Designing a binder for a putative head tail adaptor from unclassified Caudoviricetes

Target sequence: MAKSVRTGEMRTAVEFYSVEHGINANGFPTETEKALFSGPVACKWVTAHGSEAMENMRLNLEQTATLTTRYTPKITVRSRCRRKDDPAGQEWEIVNLNDVEGRHKTLEIYVRRVVKA
Starting binder, a 70-residue minibinder: MRNPRSLAEAEAAIREVDEEKDTIFVQLNAVPFKGGSKAEERRLLAQEEALIAELAYLLRRRREFRREQQ

Predicted structure:
């Protein structure tokens, strides 16, 4: 029987946002970030590491992480996020979501690094 | 507790409780980062627990209505 993550394990401050696309006055595309919440969300953050990280490097796969937090319907696969403790501001995109046991209590969020072309 | 009488009512009730829980979600996320009182945190957690319990009931009712449609 899987257990929900406890509050003490949710120690990573994560900012969630959506990206809105538009066109500036010169006709060039623009992106505007819109925060989903008024502040960061407390999450458990587990980045792929050890043998998993080495296998990803061998296969030229992008780096991934699994987040766990309180359930909210506002986080979707179109959302992006950043760790607040990352001074580089690395952007992560959401590739999948799981409502643990369908209870609307705990949300697992699967993310990968956004790599600019 | 909300008492749905159909699948559509159960789904609407779930959305309502999720929205109520989301207002508490925002406040709970602020507490560890901006330093709120312990009394306020306990109150918010109790409210969340009540909404989660109501969700458990409503989710069960939705499953029951879905089986009745088969």
């Amino acid at each position: 029987m899987a257990k929900s993550v406890r509050t003490g394990e949710m120690r990573t401050a994560v900012e969630f946002y959506s990206v809105e696309h538009g066109i500036n006055a010169n006709g060039f595309p623009t992106e505007t970030e819109k925060a989903l919440f008024s502040g960061p969300v407390a999450c458990k953050w587990v980045t792929a590491h050890g043998s998993e990280a080495m296998e990803n490097m061998r296969l030229n796969l992008e780096q991934t992480a699994t987040l766990t937090t309180r359930y909210t319907p506002k986080i979707t696969v179109r959302s992006r996020c950043r760790r607040k403790d990352d001074p580089a501001g690395q952007e992560w995109e959401i590739v999948n979501l799981n409502d643990v046991e369908g209870r609307h209590k705990t949300l697992e969020i699967y993310v990968r690094r956004v790599v600019k072309a | 507790m909300r008492n749905p009488r159909s699948l559509a009512e159960a789904e609407a009730a779930i959305r309502e409780v999720d929205e109520e829980k989301d207002t508490i979600f925002v406040q709970l996320n602020a507490v560890p980062f901006k330093g709120g009182s312990k009394a306020e945190e306990r109150r918010l957690l109790a409210q969340e627990e009540a909404l989660i319990a109501e969700l458990a009931y409503l989710l069960r009712r939705r499953r029951e209505f879905r089986r009745e449609q088969q």

No binding has been measured for anything described here; the structures and the outcomes alike are computed predictions.

1. Round 1 makes Leu45Phe + Leu59Tyr, both on the binder's helix 2. Leu45 only grazes the target's Arg70, while Leu59 lies against the target's Arg103 and His104. Does Leu45Phe + Leu59Tyr render the binder less effective at binding the target? Yes, far less effective, by prediction, so the starting design stays as the baseline. The model cannot place the variant reliably, so no new contacts can be read. At least one of the larger aromatic side chains may be hard to accommodate, but the pair cannot be split.

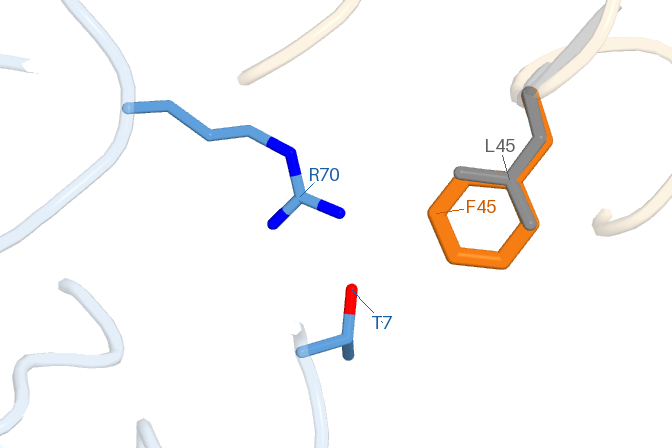
Close-up of Leu45Phe, with the variant laid onto the earlier design's pose: old side chain gray, new one orange, the target's Thr7 and Arg70 blue. These views use one predicted model apiece and draw its polar contacts as dashes; the text goes by what most predictions agree on, which may be fewer bonds.

2. Round 2 makes Ile52Lys + Leu59Met on helix 2. Ile52 rests on the target's Lys105, and Leu59 on the target's Arg103 and His104. Do these edits raise, lower or preserve predicted binding? They lower it, and the baseline is unchanged. Again the variant has no dependable modelled position. Lys52 would bring a positive charge towards the target's Lys105, and like charges repel; that is a plausible cost, though Leu59Met may share in it.

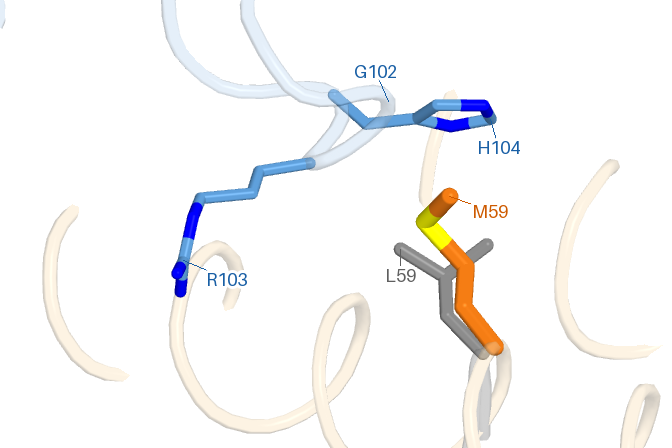
Close-up of Leu59Met, with the variant laid onto the earlier design's pose, beside the target's Gly102, Arg103 and His104.

3. Round 3 makes Leu28Trp on helix 1 + Leu45Tyr on helix 2. Leu28 packs against the target's Arg70, which Leu45 just reaches. Where does the Leu28Trp + Leu45Tyr variant land relative to the baseline? Far below it, according to the prediction, and it is dropped. The model settles on no clear binding position. Both edits add a bulky ring near the same arginine, so crowding is a reasonable guess, with no way to say which ring matters more.

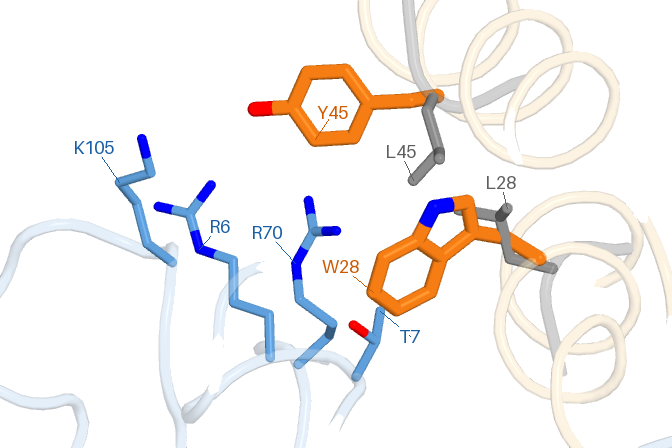
Close-up of Leu28Trp + Leu45Tyr, with the target's Arg6, Thr7, Arg70 and Lys105.

4. Round 4 returns to helix 2 with a single edit, Ile52Leu. Ile52 packs against the target's Lys105. Does Ile52Leu render the binder less effective at binding the target? No, more effective, as predicted, and the variant becomes the new baseline. Leu52 keeps the same contact with Lys105. The listed contacts therefore don't explain the gain; leucine is as greasy as isoleucine but differently shaped, which may suit the site better.

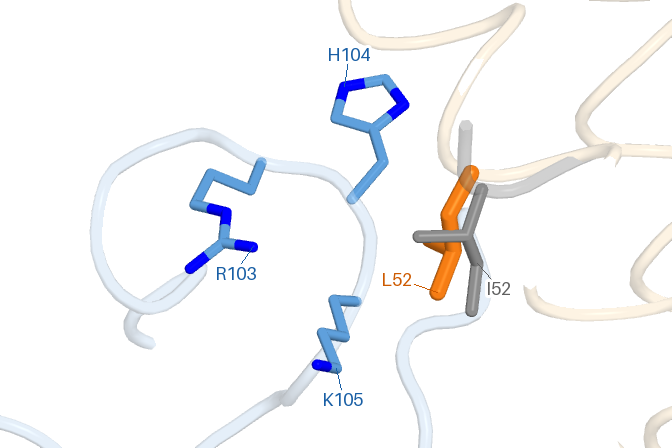
Close-up of Ile52Leu, with the target's Arg103, His104 and Lys105.

5. Round 5 makes Asp22Leu + Phe25Met on helix 1. Asp22 hydrogen-bonds to the target's Thr72, and Phe25 packs against the target's Phe37, Val41, Arg70 and Thr72. Do the two edits raise, lower or preserve predicted binding? They raise it, and both are carried forward. Leu22 now lies against Phe37 and Lys74, while Met25 keeps Val41, Arg70 and Thr72 but gives up Phe37. The binder's Glu48 also packs against Arg70. New greasy contact may outweigh the lost hydrogen bond, but the gain belongs to the pair.

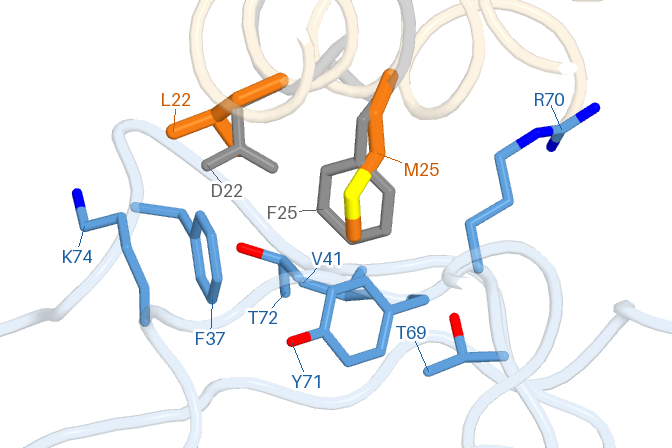
Close-up of Phe25Met + Asp22Leu, with the target's Phe37, Val41, Thr69, Arg70, Tyr71, Thr72 and Lys74.

6. Round 6 makes Lys34Glu, near the end of helix 1. Lys34 has no lasting contact with the target. Where does the Lys34Glu variant land relative to the baseline? On par, by prediction, so the baseline stays. Glu34 makes no lasting contact either. Reversing a charge probably matters little where the side chain meets nothing on the target.

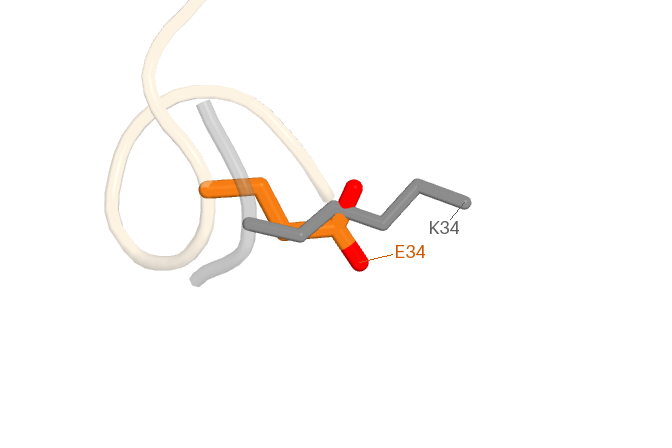
Close-up of Lys34Glu; no target residue is close enough to be drawn.

7. Round 7 makes Lys21Leu on helix 1. The side chain of Lys21 hydrogen-bonds to the backbone of the target's His104. Does Lys21Leu render the binder less effective at binding the target? Yes, far less effective in the prediction, and the edit is discarded. The variant's position cannot be modelled with confidence. Leucine's side chain cannot form a hydrogen bond, so losing that link is the likely reason.

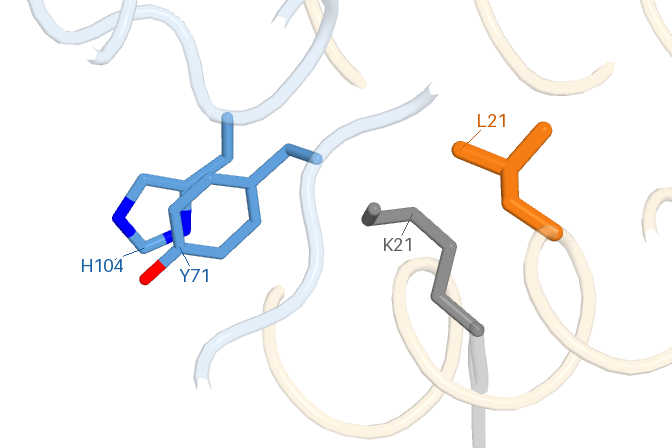
Close-up of Lys21Leu, with the target's Tyr71 and His104.

8. Round 8 makes Phe33Tyr on helix 1. Phe33 nestles against the target's Thr12, Ala13, Pro40, Val41 and Ala42. Does Phe33Tyr raise, lower or preserve predicted binding? It preserves it, and the baseline keeps Phe33. Tyr33 makes only faint contact with Ala13, Pro40 and Lys84. Elsewhere, the binder's Met25 gains Phe37 but loses Thr72, and its Leu28 loses Arg70. The thinner contacts would suggest a loss, so they don't account for the level result; tyrosine does at least remain aromatic.

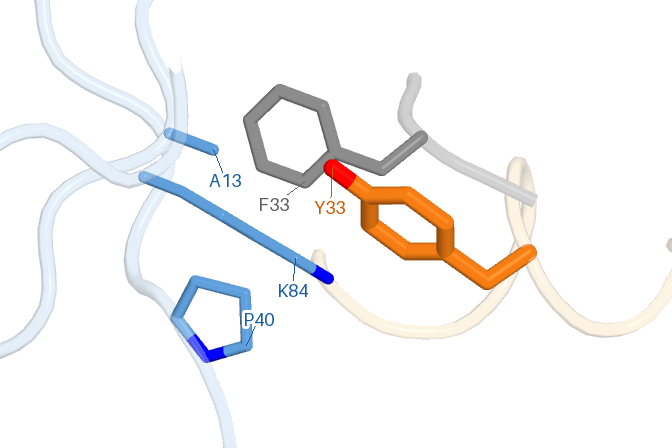
Close-up of Phe33Tyr, with the old binder laid onto the new pose, beside the target's Ala13, Pro40 and Lys84.

9. Round 9 makes Lys21Met + Asn29Tyr on helix 1. Lys21 hydrogen-bonds to the backbone of the target's His104; Asn29 packs against Val41 and hydrogen-bonds to the backbone of Ala42, both on the target. Where does the Lys21Met + Asn29Tyr variant land relative to the baseline? Far below it, as predicted, and neither edit is kept. No reliable position emerges from the model. Methionine, like the leucine of round 7, cannot replace lysine's hydrogen bond, which probably contributes; the share due to Asn29Tyr is unresolved.

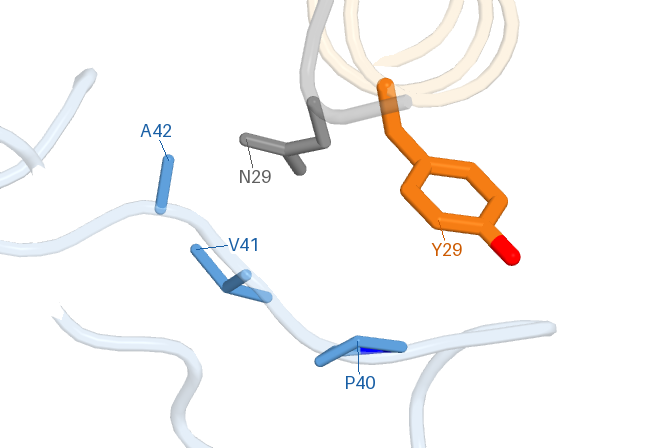
Close-up of Asn29Tyr, with the variant laid onto the earlier design's pose, beside the target's Pro40, Val41 and Ala42.

10. Round 10 makes Ile14Leu on helix 1. Ile14 has only slight contact with the target's His104. Does Ile14Leu render the binder less effective at binding the target? Yes, less effective, by prediction, so Ile14 remains. Leu14 has no lasting contact with the target. Losing so small a contact hardly explains the drop, and the cause stays open.

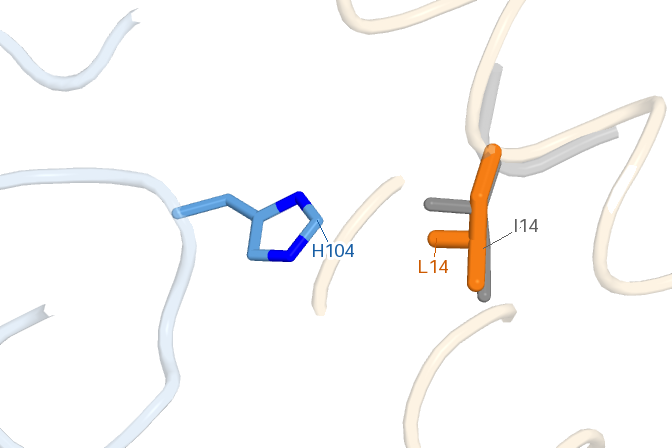
Close-up of Ile14Leu, with the target's His104.

11. Round 11 makes Pro32Gln on helix 1. Pro32 lightly brushes the target's Met10 and Ala42. Does Pro32Gln raise, lower or preserve predicted binding? It raises it, and Gln32 joins the baseline. Its side chain hydrogen-bonds to the backbone of Met10. The binder's Met25 gains contact with Phe37, while Phe33 loses Thr12. The new hydrogen bond, which proline's side chain cannot make, is the likeliest source of the gain.

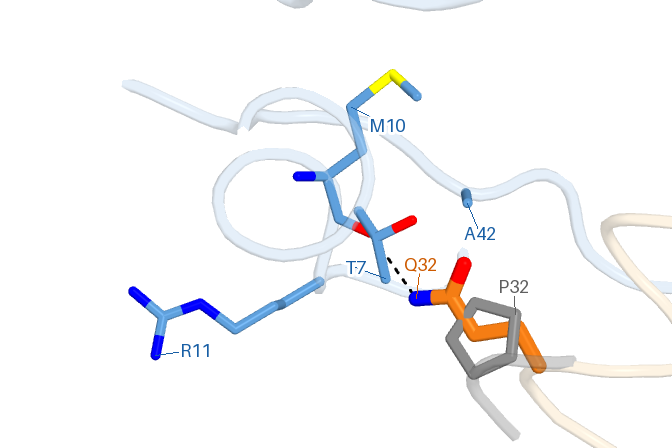
Close-up of Pro32Gln, with the target's Thr7, Met10, Arg11 and Ala42.

12. Round 12 makes Leu22Phe on helix 1 + Glu48Lys on helix 2. Leu22 packs against the target's Phe37; Glu48 packs against the target's Arg70 and forms a salt bridge with it. Where does the Leu22Phe + Glu48Lys variant land relative to the baseline? Far below it, in the prediction, and the baseline holds. The model finds no trustworthy position. Lys48 would set positive charge against positive charge at Arg70, a probable cost, but this round alone cannot separate the two edits.

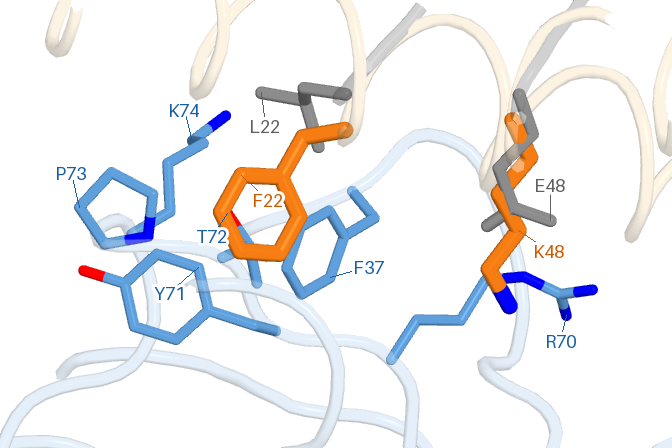
Close-up of Leu22Phe + Glu48Lys, with the variant laid onto the earlier design's pose, beside the target's Phe37, Arg70, Tyr71, Thr72, Pro73 and Lys74.

13. Round 13 makes Glu48Lys by itself, replacing the same salt bridge and packing with the target's Arg70. Does Glu48Lys render the binder less effective at binding the target? Yes, far less effective, by prediction, and Glu48 stays. Once more the variant cannot be placed confidently. Repulsion between Lys48 and Arg70 is the natural inference. This edit is enough for a large predicted loss without Leu22Phe, whose own effect remains unknown.

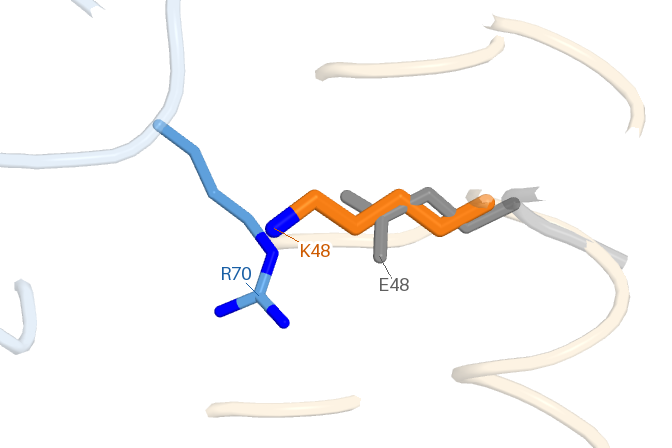
Close-up of Glu48Lys, with the variant laid onto the earlier design's pose, beside the target's Arg70.

14. Round 14 makes Leu28Asp + Phe33Arg on helix 1. Leu28 grazes the target's Arg70, and Phe33 packs against the target's Ala13, Pro40, Val41 and Ala42. Do the paired edits raise, lower or preserve predicted binding? They lower it, and both are set aside. Asp28 packs against Arg70 and gains a salt bridge with it, but Arg33 has only a faint contact with Pro40. Met25 also loses Thr72, and Gln32 its hydrogen bond to Met10. Putting a charged side chain at the greasy patch around position 33 may cost more than the salt bridge returns, though the edits were not tried apart.

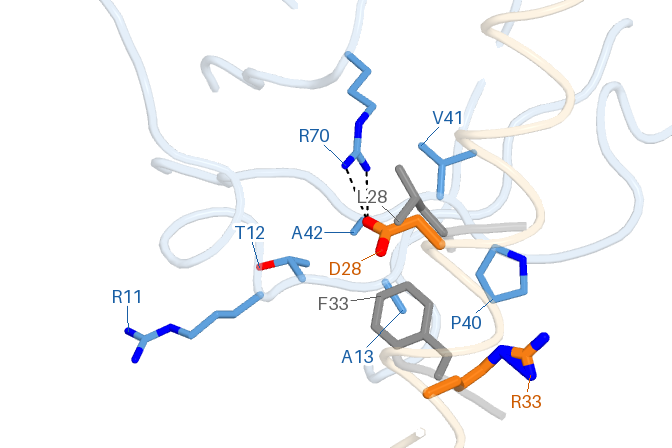
Close-up of Phe33Arg + Leu28Asp, with the target's Arg11, Thr12, Ala13, Pro40, Val41, Ala42 and Arg70.

15. Round 15 makes Ile14Tyr on helix 1, where Ile14 lightly meets the target's His104. Where does the Ile14Tyr variant land relative to the baseline? Below it, as predicted, so isoleucine is retained. Tyr14 both packs against and hydrogen-bonds to His104, yet Asp18 loses Pro73 and Leu22 loses Phe37. The larger side chain may disturb its neighbors' contacts enough to cancel its own.

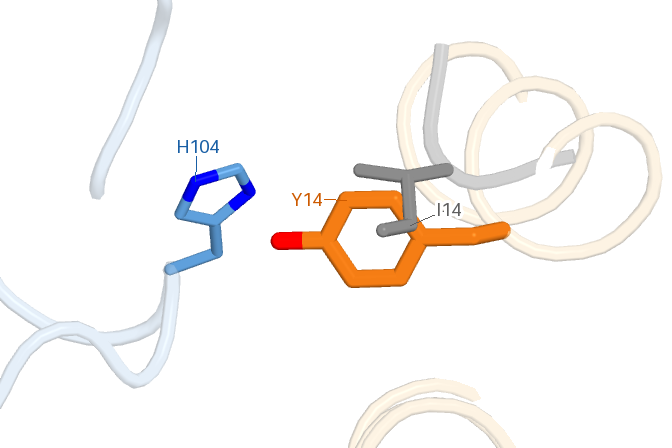
Close-up of Ile14Tyr, with the target's His104.

16. Round 16 makes Glu48Arg on helix 2, again replacing the residue that packs against and salt-bridges the target's Arg70. Does Glu48Arg render the binder less effective at binding the target? Yes, far less effective, by prediction, and the baseline is unchanged. The model offers no dependable position. Arginine, like lysine, is positive, so repulsion from Arg70 fits both results.

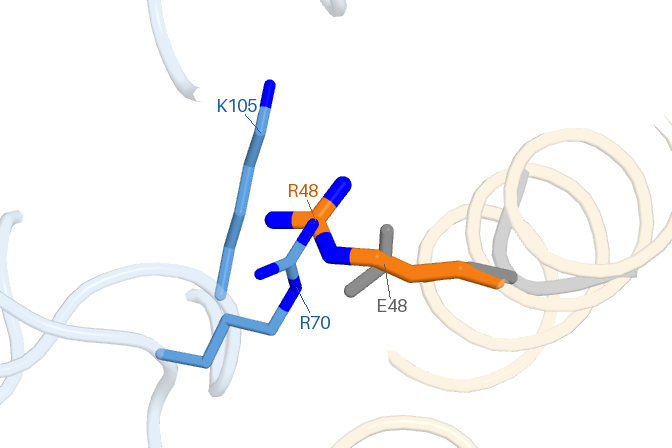
Close-up of Glu48Arg, with the variant laid onto the earlier design's pose, beside the target's Arg70 and Lys105.

17. Round 17 makes Arg42Tyr on helix 2. Arg42 has no lasting contact with the target. Does Arg42Tyr raise, lower or preserve predicted binding? It preserves it, and Arg42 stays in the baseline. Tyr42 finds no lasting contact either, which fits a position that contributes little directly.

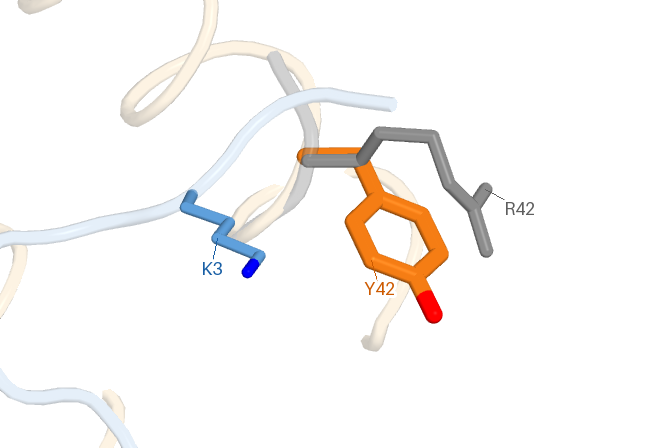
Close-up of Arg42Tyr, with the target's Lys3.

18. Round 18 makes Leu59Phe on helix 2, where Leu59 packs against the target's Arg103 and His104. Where does the Leu59Phe variant land relative to the baseline? On par, in the prediction, so leucine is kept. Phe59 holds both contacts, while Asp18 loses Pro73. Another greasy side chain seems able to do the same job here.

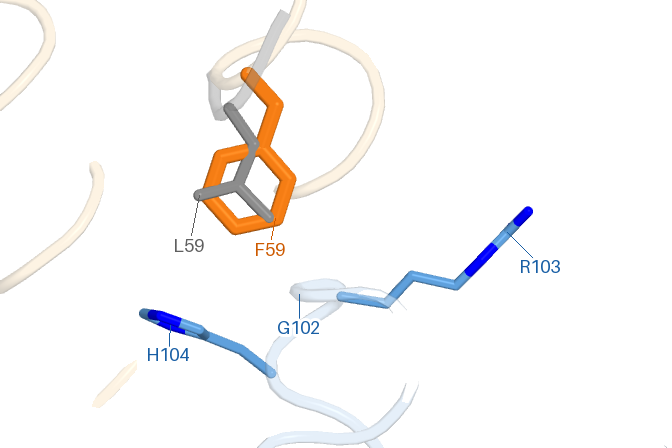
Close-up of Leu59Phe, with the target's Gly102, Arg103 and His104.

19. Round 19 makes Leu52Phe on helix 2, where Leu52 packs against the target's Lys105. Does Leu52Phe render the binder less effective at binding the target? No; equally effective, by prediction, and the baseline keeps Leu52. Phe52 maintains the contact with Lys105, so greasy character probably matters more than exact size between these two.

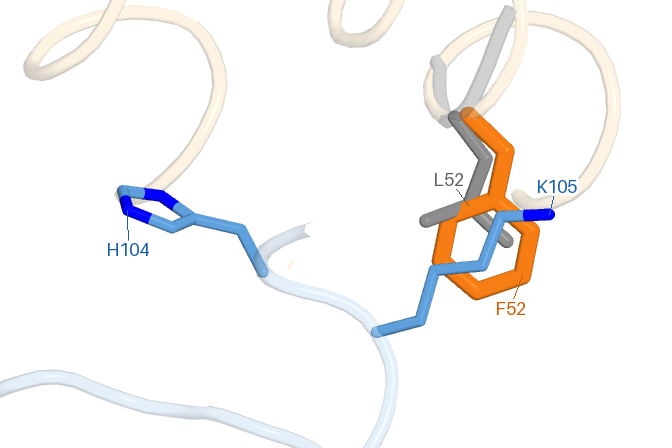
Close-up of Leu52Phe, with the target's His104 and Lys105.

The best design overall is the baseline set in round 11, which carries Asp22Leu, Phe25Met, Pro32Gln and Ile52Leu. It is predicted to bind far better than the start, with a confidently modelled interface.

Final binder: MRNPRSLAEAEAAIREVDEEKLTIMVQLNAVQFKGGSKAEERRLLAQEEALLAELAYLLRRRREFRREQQ

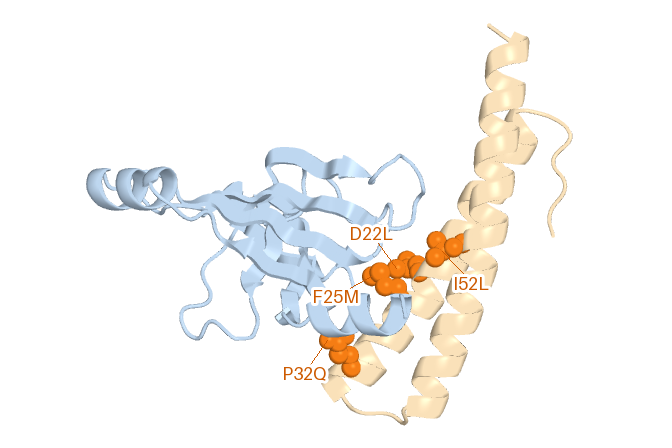
The whole final complex, target pale blue and binder pale orange, with the side chains that differ from the start as orange spheres.

What does this target want from a binder? The predictions favor an acid at position 48, facing the target's Arg70; lysine and arginine there both bring large predicted losses. They favor lysine at 21, whose side chain hydrogen-bonds to the backbone of the target's Tyr71 and His104. Glutamine at 32 adds a hydrogen bond to the backbone of Met10.

Between these polar anchors, greasy side chains suit the surface. Leu22 and Met25 help as a pair, covering Phe37, Arg70 and Thr72. Phe33 fills the patch of Ala13, Pro40, Val41 and Ala42; tyrosine is tolerated, while arginine fared worse alongside a second edit. Leucine or phenylalanine serves at 52 and 59. Ile14 is best left alone, for reasons the contacts don't settle.

What is best avoided is positive charge at 48 and the loss of Lys21's hydrogen bond. Large aromatics at 28 and 45 look risky, though they were tried only in combination. Positions 34 and 42 meet nothing on the target, and the edits tried there change little.